# Side-chain swaps in a minibinder against RimM

The target was ribosome maturation factor RimM from Siphonobacter.

Target sequence: MTKEDCYELGRITRVHGLKGELQLLFEVDDPFEYEELDSVLIEQKGQLIPFFVEQLNIQPNRIIAKFEEVDSIDKAQTLVGSKLWLTLDNLPDLDKGQFYYHDVVGYQVVDKTLGPLGTVREFASFSHQDILVMDYQGKEVLIPVINEMIGEADHDQQLLHVSLPEGLLDIYLSESSKDDGDEEEEHA

Starting binder sequence: MKKKKKSIEKKILKIIAIPLLKKLFKKMKKNRKPSHHTYARFWGPDNSNSSPEGQLMLALFEILKLLQ

Predicted starting complex, target first:
């Protein structure tokens, strides 16, 4: 089993209690979607080793797990800091109108008014705001991922529908002779 | 006569709003981070996932639309 067939769930942060329980950190959108996990892959020396879950307690402020065959503080301590992985078939099912960012990389961006634009290069974040990064006319265009601007993904045609506010593209296409940020090569 | 004052007010608002948007986008471009996890999702139209920064951008674009 290779990491190409898996995604990172999170990591083990500390030992909990005296009987081999561990505190986990899930690095996913919603940890509560994982309450019924039966097993995880724990990364050990670059290998993904399966561990079976005896008990998993997910709370808003902590996640406590007991893994089979991890029955002592000493054994649990050897696992602290390890990354947790799942196979891709563990990804939560999507509701209508949802899409995973990874699935739409490379899609054609199509605007409600302007029609076809560029392609989805990646998704990023700034503070608490997710951002779509679109390659458009040789430029990088940043589009905030908010309901007013981002629409449906069409996986059959590999399209991502958007509704950009008037003027957003003009900010990126306005090659005014001098912008502060683009002036590292200023002649003065 | 009231047309002159309204035209001046629109010009002043554009002078403020456009540089603010440019500065915000420049800051986003410089300080953005990769996603913390590979399989983040767009939650869809029934979820409010906008941040204060996203709401500010919407407001600034709405102002510019009204000044057209």
């Amino acid at each position: 089993m290779t990491k190409e067939d898996c995604y990172e769930l999170g990591r083990i942060t500390r030992v909990h209690g005296l009987k081999g329980e561990l505190q986990l950190l899930f690095e996913v959108d919603d940890p509560f979607e994982y309450e019924e996990l039966d097993s995880v892959l724990i990364e050990q020396k670059g290998q993904l080793i399966p561990f079976f879950v005896e008990q998993l307690n997910i709370q808003p402020n902590r996640i406590i797990a007991k893994f089979e065959e991890v029955d002592s503080i000493d054994k649990a301590q050897t696992l602290v800091g390890s990354k947790l992985w799942l196979t891709l078939d563990n990804l939560p099912d999507l509701d209508k109108g949802q899409f995973y960012y990874h699935d739409v990389v490379g899609y054609q961006v199509v605007d409600k008014t302007l029609g076809p634009l560029g392609t989805v290069r990646e998704f990023a974040s700034f503070s608490h705001q997710d951002i779509l990064v679109m390659d458009y006319q040789g430029k990088e265009v940043l589009i905030p991922v908010i309901n007013e601007m981002i629409g449906e993904a069409d996986h059959d045609q590999q399209l991502l529908h958007v509704s950009l506010p008037e003027g957003l593209l003009d900010i990126y296409l306005s090659e005014s002779s001098k912008d502060d940020g683009d002036e590292e090569e200023e002649h003065a | 006569m009231k047309k002159k004052k309204k035209s001046i007010e629109k010009k002043i608002l554009k002078i403020i709003a456009i540089p603010l948007l440019k500065k915000l986008f420049k800051k986003m471009k410089k300080n953005r981070k990769p996603s913390h996890h590979t399989y983040a999702r767009f939650w869809g139209p029934d979820n409010s996932n906008s941040s204060p920064e996203g709401q500010l951008m919407l407001a600034l674009f709405e102002i510019l639309k009204l000044l057209q």

All structures and binding changes described here were predicted by computation, and none was measured.

## Step 1: F42L and E53R

In the starting design, the first template, loop residue Phe42 lay against target Phe99, Val145 and Ile150, hydrogen-bonded backbone to backbone with Phe99. Glu53, in the binder's second helix, touched target Phe126 and hydrogen-bonded to Ser127.

The calculation strongly disfavored the pair. No reliable pose emerged, so contacts could not explain the loss or assign it to either swap.

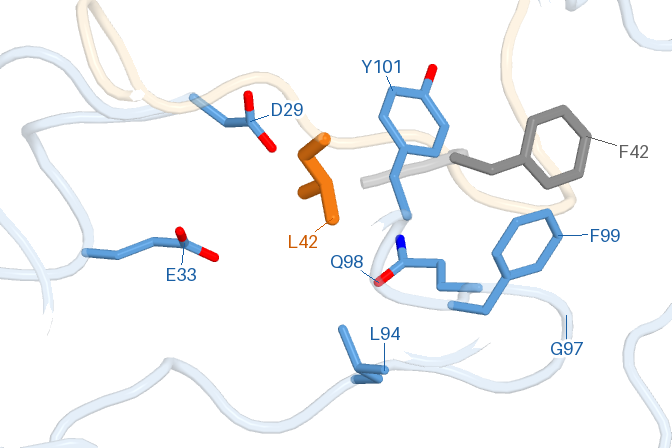
F42L laid onto the template's pose, with the old side chain gray, the new one orange and target residues, including Phe99 and Tyr101, blue. In every panel, a dashed line is a polar contact in that particular model; only those that persist from model to model count as bonds in the text.

## Step 2: F42N and N49Y

Binder Phe42 was exchanged for asparagine, while loop residue Asn49, which only grazed target Val145 and Ile146, became tyrosine.

This variant was disfavored and set aside. The pose shifted, leaving Asn42 brushing target Gln98 and Asn147, and Tyr49 brushing Gln129. A small amide was probably a poor substitute for a ring on a hydrophobic patch, though the swaps were not separated here.

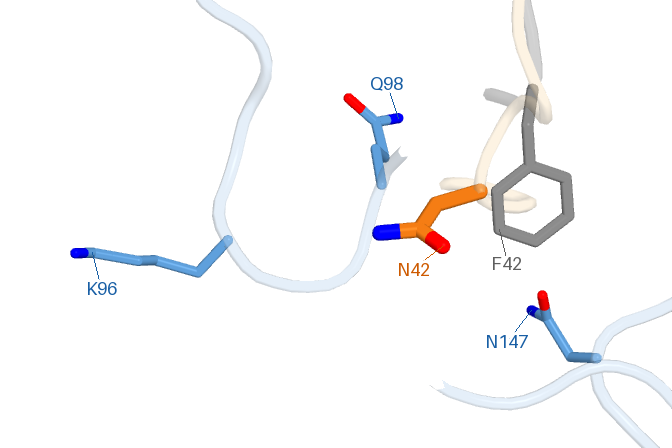
F42N near target Lys96, Gln98 and Asn147, with the old binder laid onto the new pose.

## Step 3: R41Y

Arg41, in the binder's loop, formed salt bridges with target Asp29 and Glu33, rested on Tyr100 and made a backbone hydrogen bond to Asp29.

Tyrosine was disfavored by the calculation. It lay along target Glu27, Val28 and Asp29 and bonded to the backbone of Tyr101. These contacts apparently could not replace a positive charge beside an acidic surface.

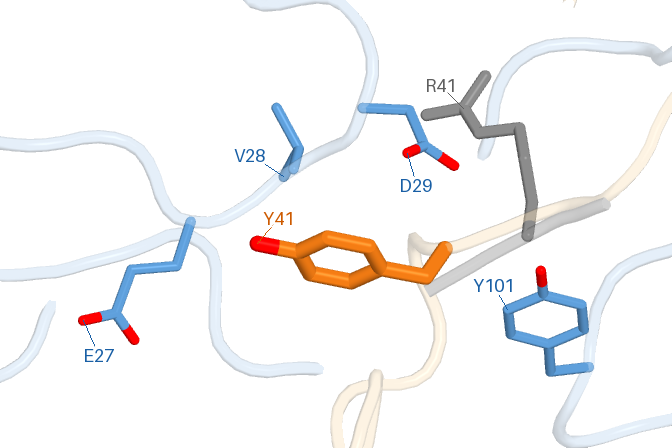
R41Y beside target Glu27, Val28, Asp29 and Tyr101, with the old binder laid onto the new pose.

## Step 4: S35V and H36K

These swaps fell earlier in the binder's loop, where Ser35 scarcely reached target Phe123 and His36 had no lasting contact.

The calculation favored the pair, which entered the template. Val35 nestled against target Tyr101, Phe123 and Ala124, while Lys36 found no regular partner. Burial of valine's nonpolar branches was a plausible reason, but neither swap was tested alone.

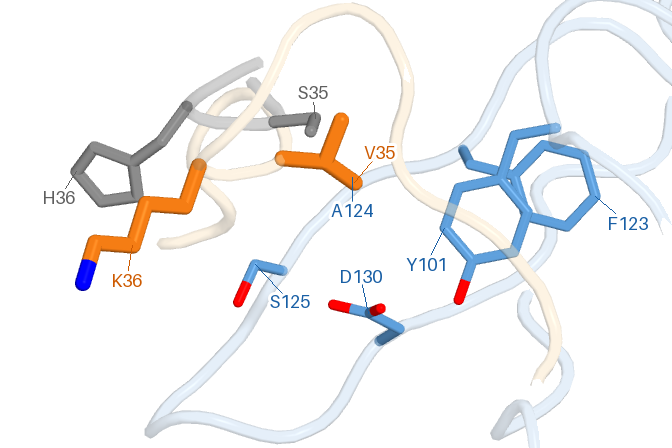
S35V and H36K, with target Tyr101, Phe123 and Ala124 among the residues drawn.

## Step 5: T38G and A40F

Binder Thr38 had no persistent contact with the target. Nearby Ala40 sat against target Tyr101, their backbones joined by a hydrogen bond.

Together the swaps were disfavored. In a shifted pose, Gly38 took over the bond to Tyr101, and Phe40 occupied the target patch of Phe99, Val145 and Ile150 that had held binder Phe42. The loop seemed to have slipped out of register.

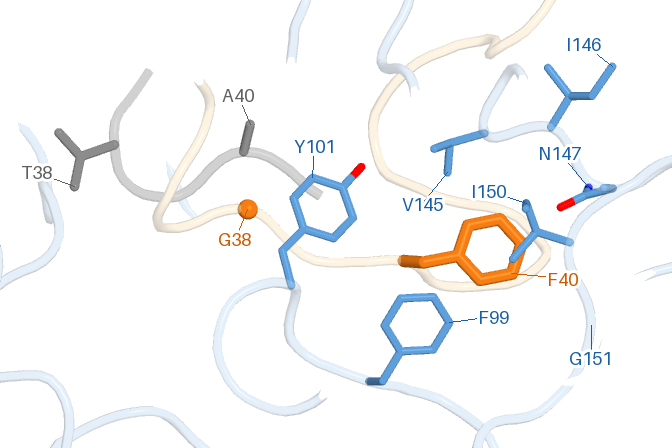
T38G and A40F near target Phe99, Tyr101, Val145 and Ile150, with the old binder laid onto the new pose.

## Step 6: M28F

Met28, in the binder's first helix, fitted among target Phe126, Ile131 and Leu142.

The calculation disfavored phenylalanine, and methionine stayed. The ring kept Phe126 and Ile131 but lost Leu142, suggesting that a flexible chain followed this hydrophobic surface better than a rigid ring.

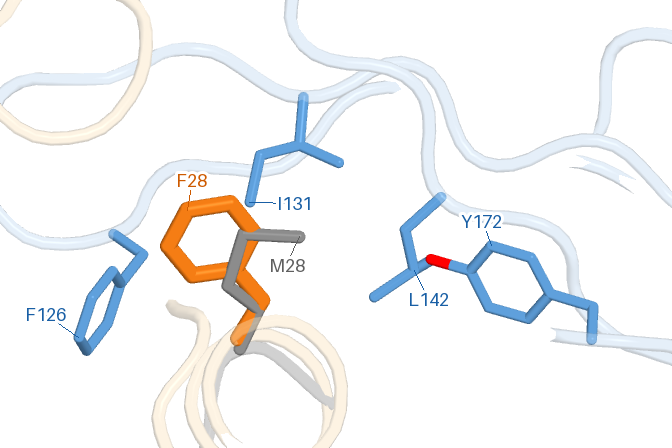
M28F with target Phe126, Ile131, Leu142 and Tyr172.

## Step 7: F25W and R41W

Phe25, also in the first helix, leaned on target Leu168, Ile171 and Tyr172. It became tryptophan, as did binder Arg41, the partner of target Asp29 and Glu33.

The double swap was disfavored. Trp25 retained the old neighbors and hydrogen-bonded to the backbone of target Leu142, but the pose moved and Trp41 settled on target Phe99, Val145 and Ile150. Lost salt bridges and a displaced loop were likely costs, although the share of Trp25 remained unknown.

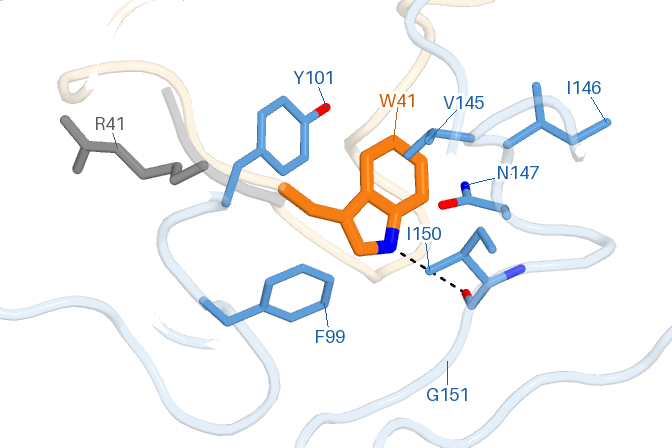
R41W among target residues including Phe99, Tyr101, Val145 and Ile150.

## Step 8: A40F

Binder Ala40, which touched target Tyr101 and bonded to its backbone, was now swapped alone.

The calculation disfavored the change. Phe40 preserved those contacts and reached target Val28 and Asp29, but binder His37 lost its hold on the same residues. The larger side chain may have crowded the loop.

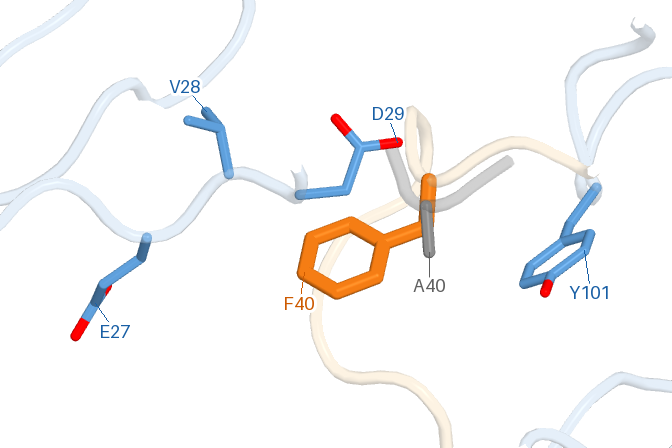
A40F with target Glu27, Val28, Asp29 and Tyr101.

## Step 9: G54T

Gly54, in the binder's second helix, made only glancing contact with target Gln129 and Ile146.

Threonine was favored by the calculation and carried forward. It hydrogen-bonded to Gln129 and fitted against that residue and target Pro144 and Ile146. With a hydroxyl and a methyl group, it probably suited a partly polar, partly hydrophobic gap that glycine had left empty.

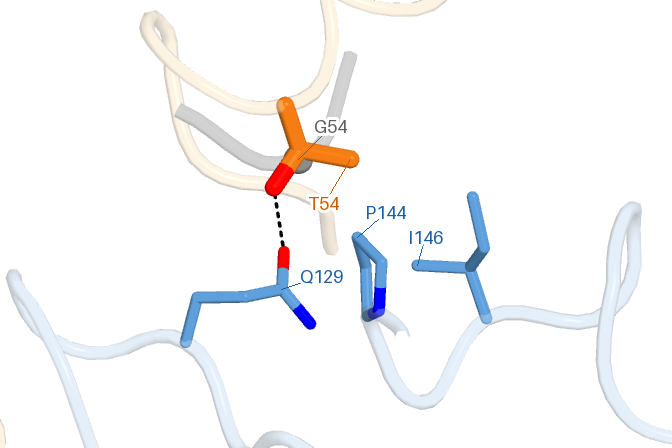
G54T with target Gln129, Pro144 and Ile146.

## Step 10: R41P

Proline replaced binder Arg41, which still bridged to target Asp29 and Glu33 and lay on Tyr100.

This swap was disfavored. Pro41 touched only target Tyr101, and binder Ala40 lost its backbone bond to that residue. Proline lacks both a charge and a backbone NH, and its ring may also have distorted the loop.

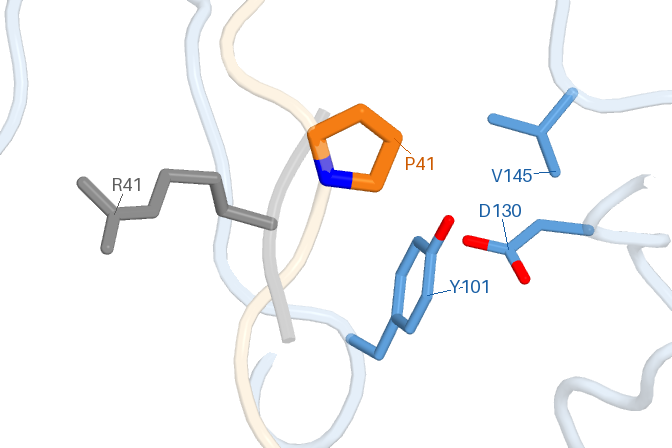
R41P near target Tyr101, Asp130 and Val145, with the old binder laid onto the new pose.

## Step 11: N49Y

Binder Asn49, which in this template skimmed target Gln129 and Ile146, became tyrosine with no accompanying swap.

The calculation was essentially indifferent, and asparagine stayed. Tyr49 merely brushed target Ser127, His128, Gln129 and Ile146, apparently burying little. In hindsight this pointed to F42N as the main liability in step 2, although the template had since changed.

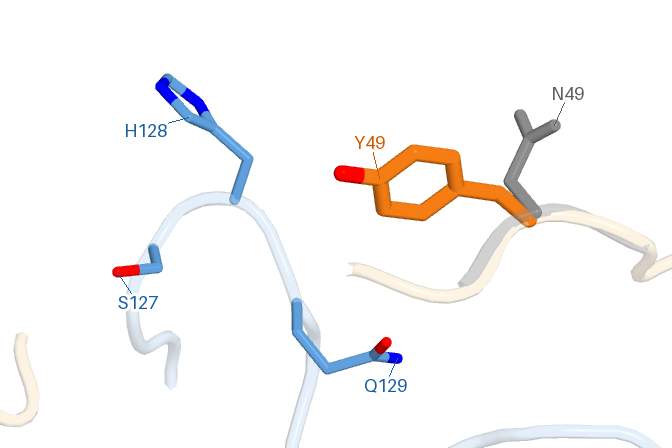
N49Y with target Ser127, His128 and Gln129.

## Step 12: L21A

Leu21, in the binder's first helix, rested against target Ile171.

Shortening it to alanine was disfavored. Ala21 hardly reached Ile171, so the longer side chain had probably provided useful hydrophobic cover for this target helix.

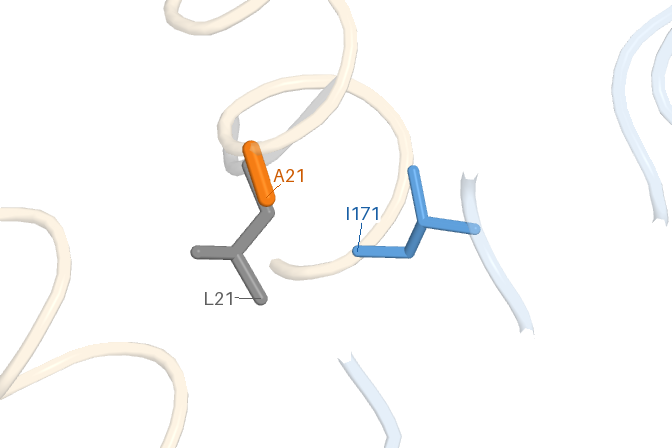
L21A beside target Ile171.

## Step 13: H37D

His37, in the binder's loop, lay along target Glu27, Val28 and Asp29, hydrogen-bonding to the backbones of Glu27 and Val28.

Aspartate was neither clearly favored nor disfavored, and the template kept histidine. Asp37 held no stable contact, while binder Val35 gained a backbone bond to target Phe123. Either the histidine's contacts were worth little or adjustments elsewhere offset their loss.

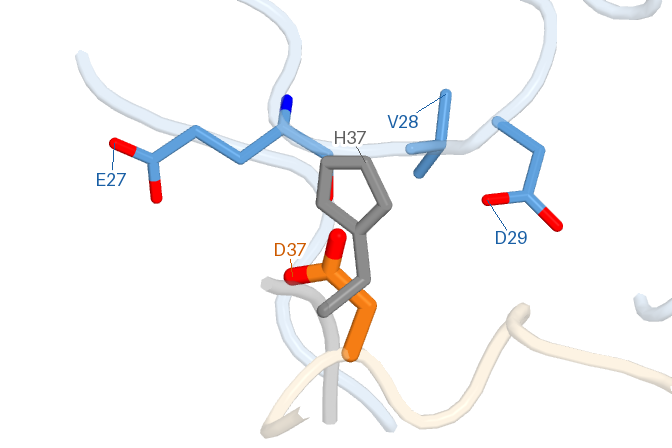
H37D with target Glu27, Val28 and Asp29.

## Step 14: Y39W and S50V

Binder Tyr39 sat among target Tyr7, Leu88, Leu91 and His102. Farther along the loop, Ser50 lightly touched target Gln129 and Ile146.

The calculation favored this combination, and it became the template. Trp39 kept the tyrosine's neighbors and added target Tyr100, while Val50 settled against Ile146. Each swap plausibly buried more nonpolar surface, so neither could be given sole credit.

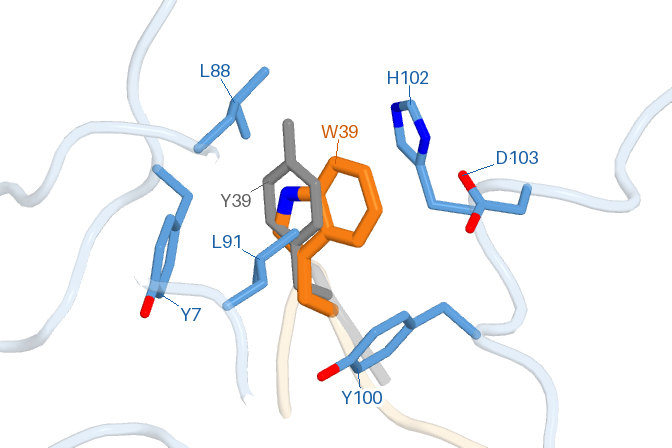
Y39W among target residues including Tyr7, Leu88, Leu91, Tyr100 and His102.

## Step 15: R41Q and F61I

Glutamine replaced the binder's salt-bridging Arg41. Isoleucine replaced Phe61, which reached from the second helix to target Pro165, Leu168 and Ile171.

The pair was heavily disfavored by the calculation. Gln41 turned to target Tyr101 and made no salt bridges, and Ile61 lost Ile171. Weakening separate patches at once may have accounted for the size of the penalty.

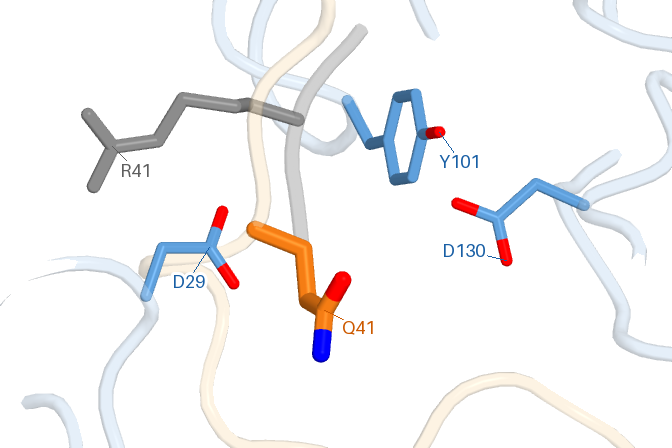
R41Q near target Asp29, Tyr101 and Asp130, with the old binder laid onto the new pose.

## Step 16: W39Q

Binder Trp39 was surrounded by target Tyr7, Leu88, Leu91, Tyr100 and His102.

Glutamine there was disfavored. It left that pocket, bonding instead to target Asp130 and the backbone of Tyr101, while binder Arg41 lost its salt bridge to Asp29. The aromatic ring had probably both filled the pocket and held the loop in register.

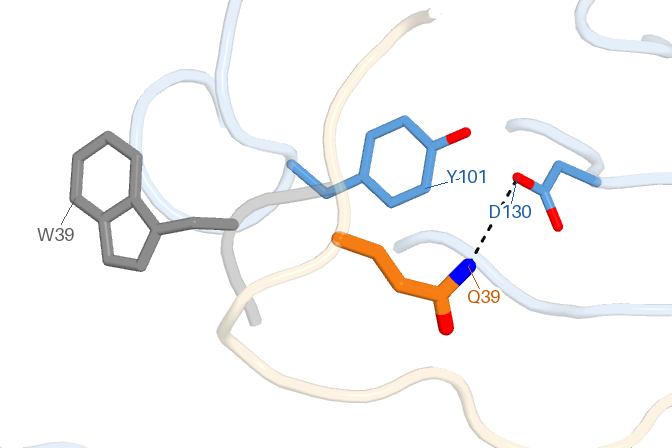
W39Q near target Tyr101 and Asp130, with the old binder laid onto the new pose.

## The design with S35V, H36K, Y39W, S50V and G54T

The best design was the template from step 14. The calculation strongly favored it over the start and modelled its interface with confidence.

Final binder sequence: MKKKKKSIEKKILKIIAIPLLKKLFKKMKKNRKPVKHTWARFWGPDNSNVSPETQLMLALFEILKLLQ

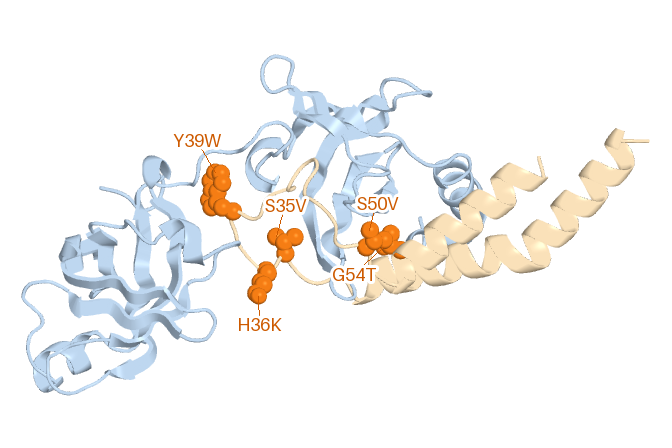
The whole final complex, with the target pale blue, the binder pale orange and side chains that differ from the start as orange spheres.

## What the predictions favored against RimM

The predictions favored a binder loop anchored by a large aromatic at position 39, a small residue at 40, arginine at 41 facing target Asp29 and Glu33, and phenylalanine at 42 on target Phe99, Val145 and Ile150. From the binder's helices, Leu21, Phe25 and Phe61 covered the hydrophobic surface around target Ile171, while flexible Met28 lay against target Phe126, Ile131 and Leu142. The evidence for positions 25, 42 and 61 came only from paired swaps.

Predicted gains accompanied compact, branched side chains where the binder had scarcely reached the target: threonine at 54 and, within pairs, valine at 35 and 50. Positions 37 and 49 tolerated the single swaps tried. By the calculation, the changes to avoid were removing the charge at 41, placing polar amides at 39 or 42, adding a ring at 28 or 40, and shortening Leu21.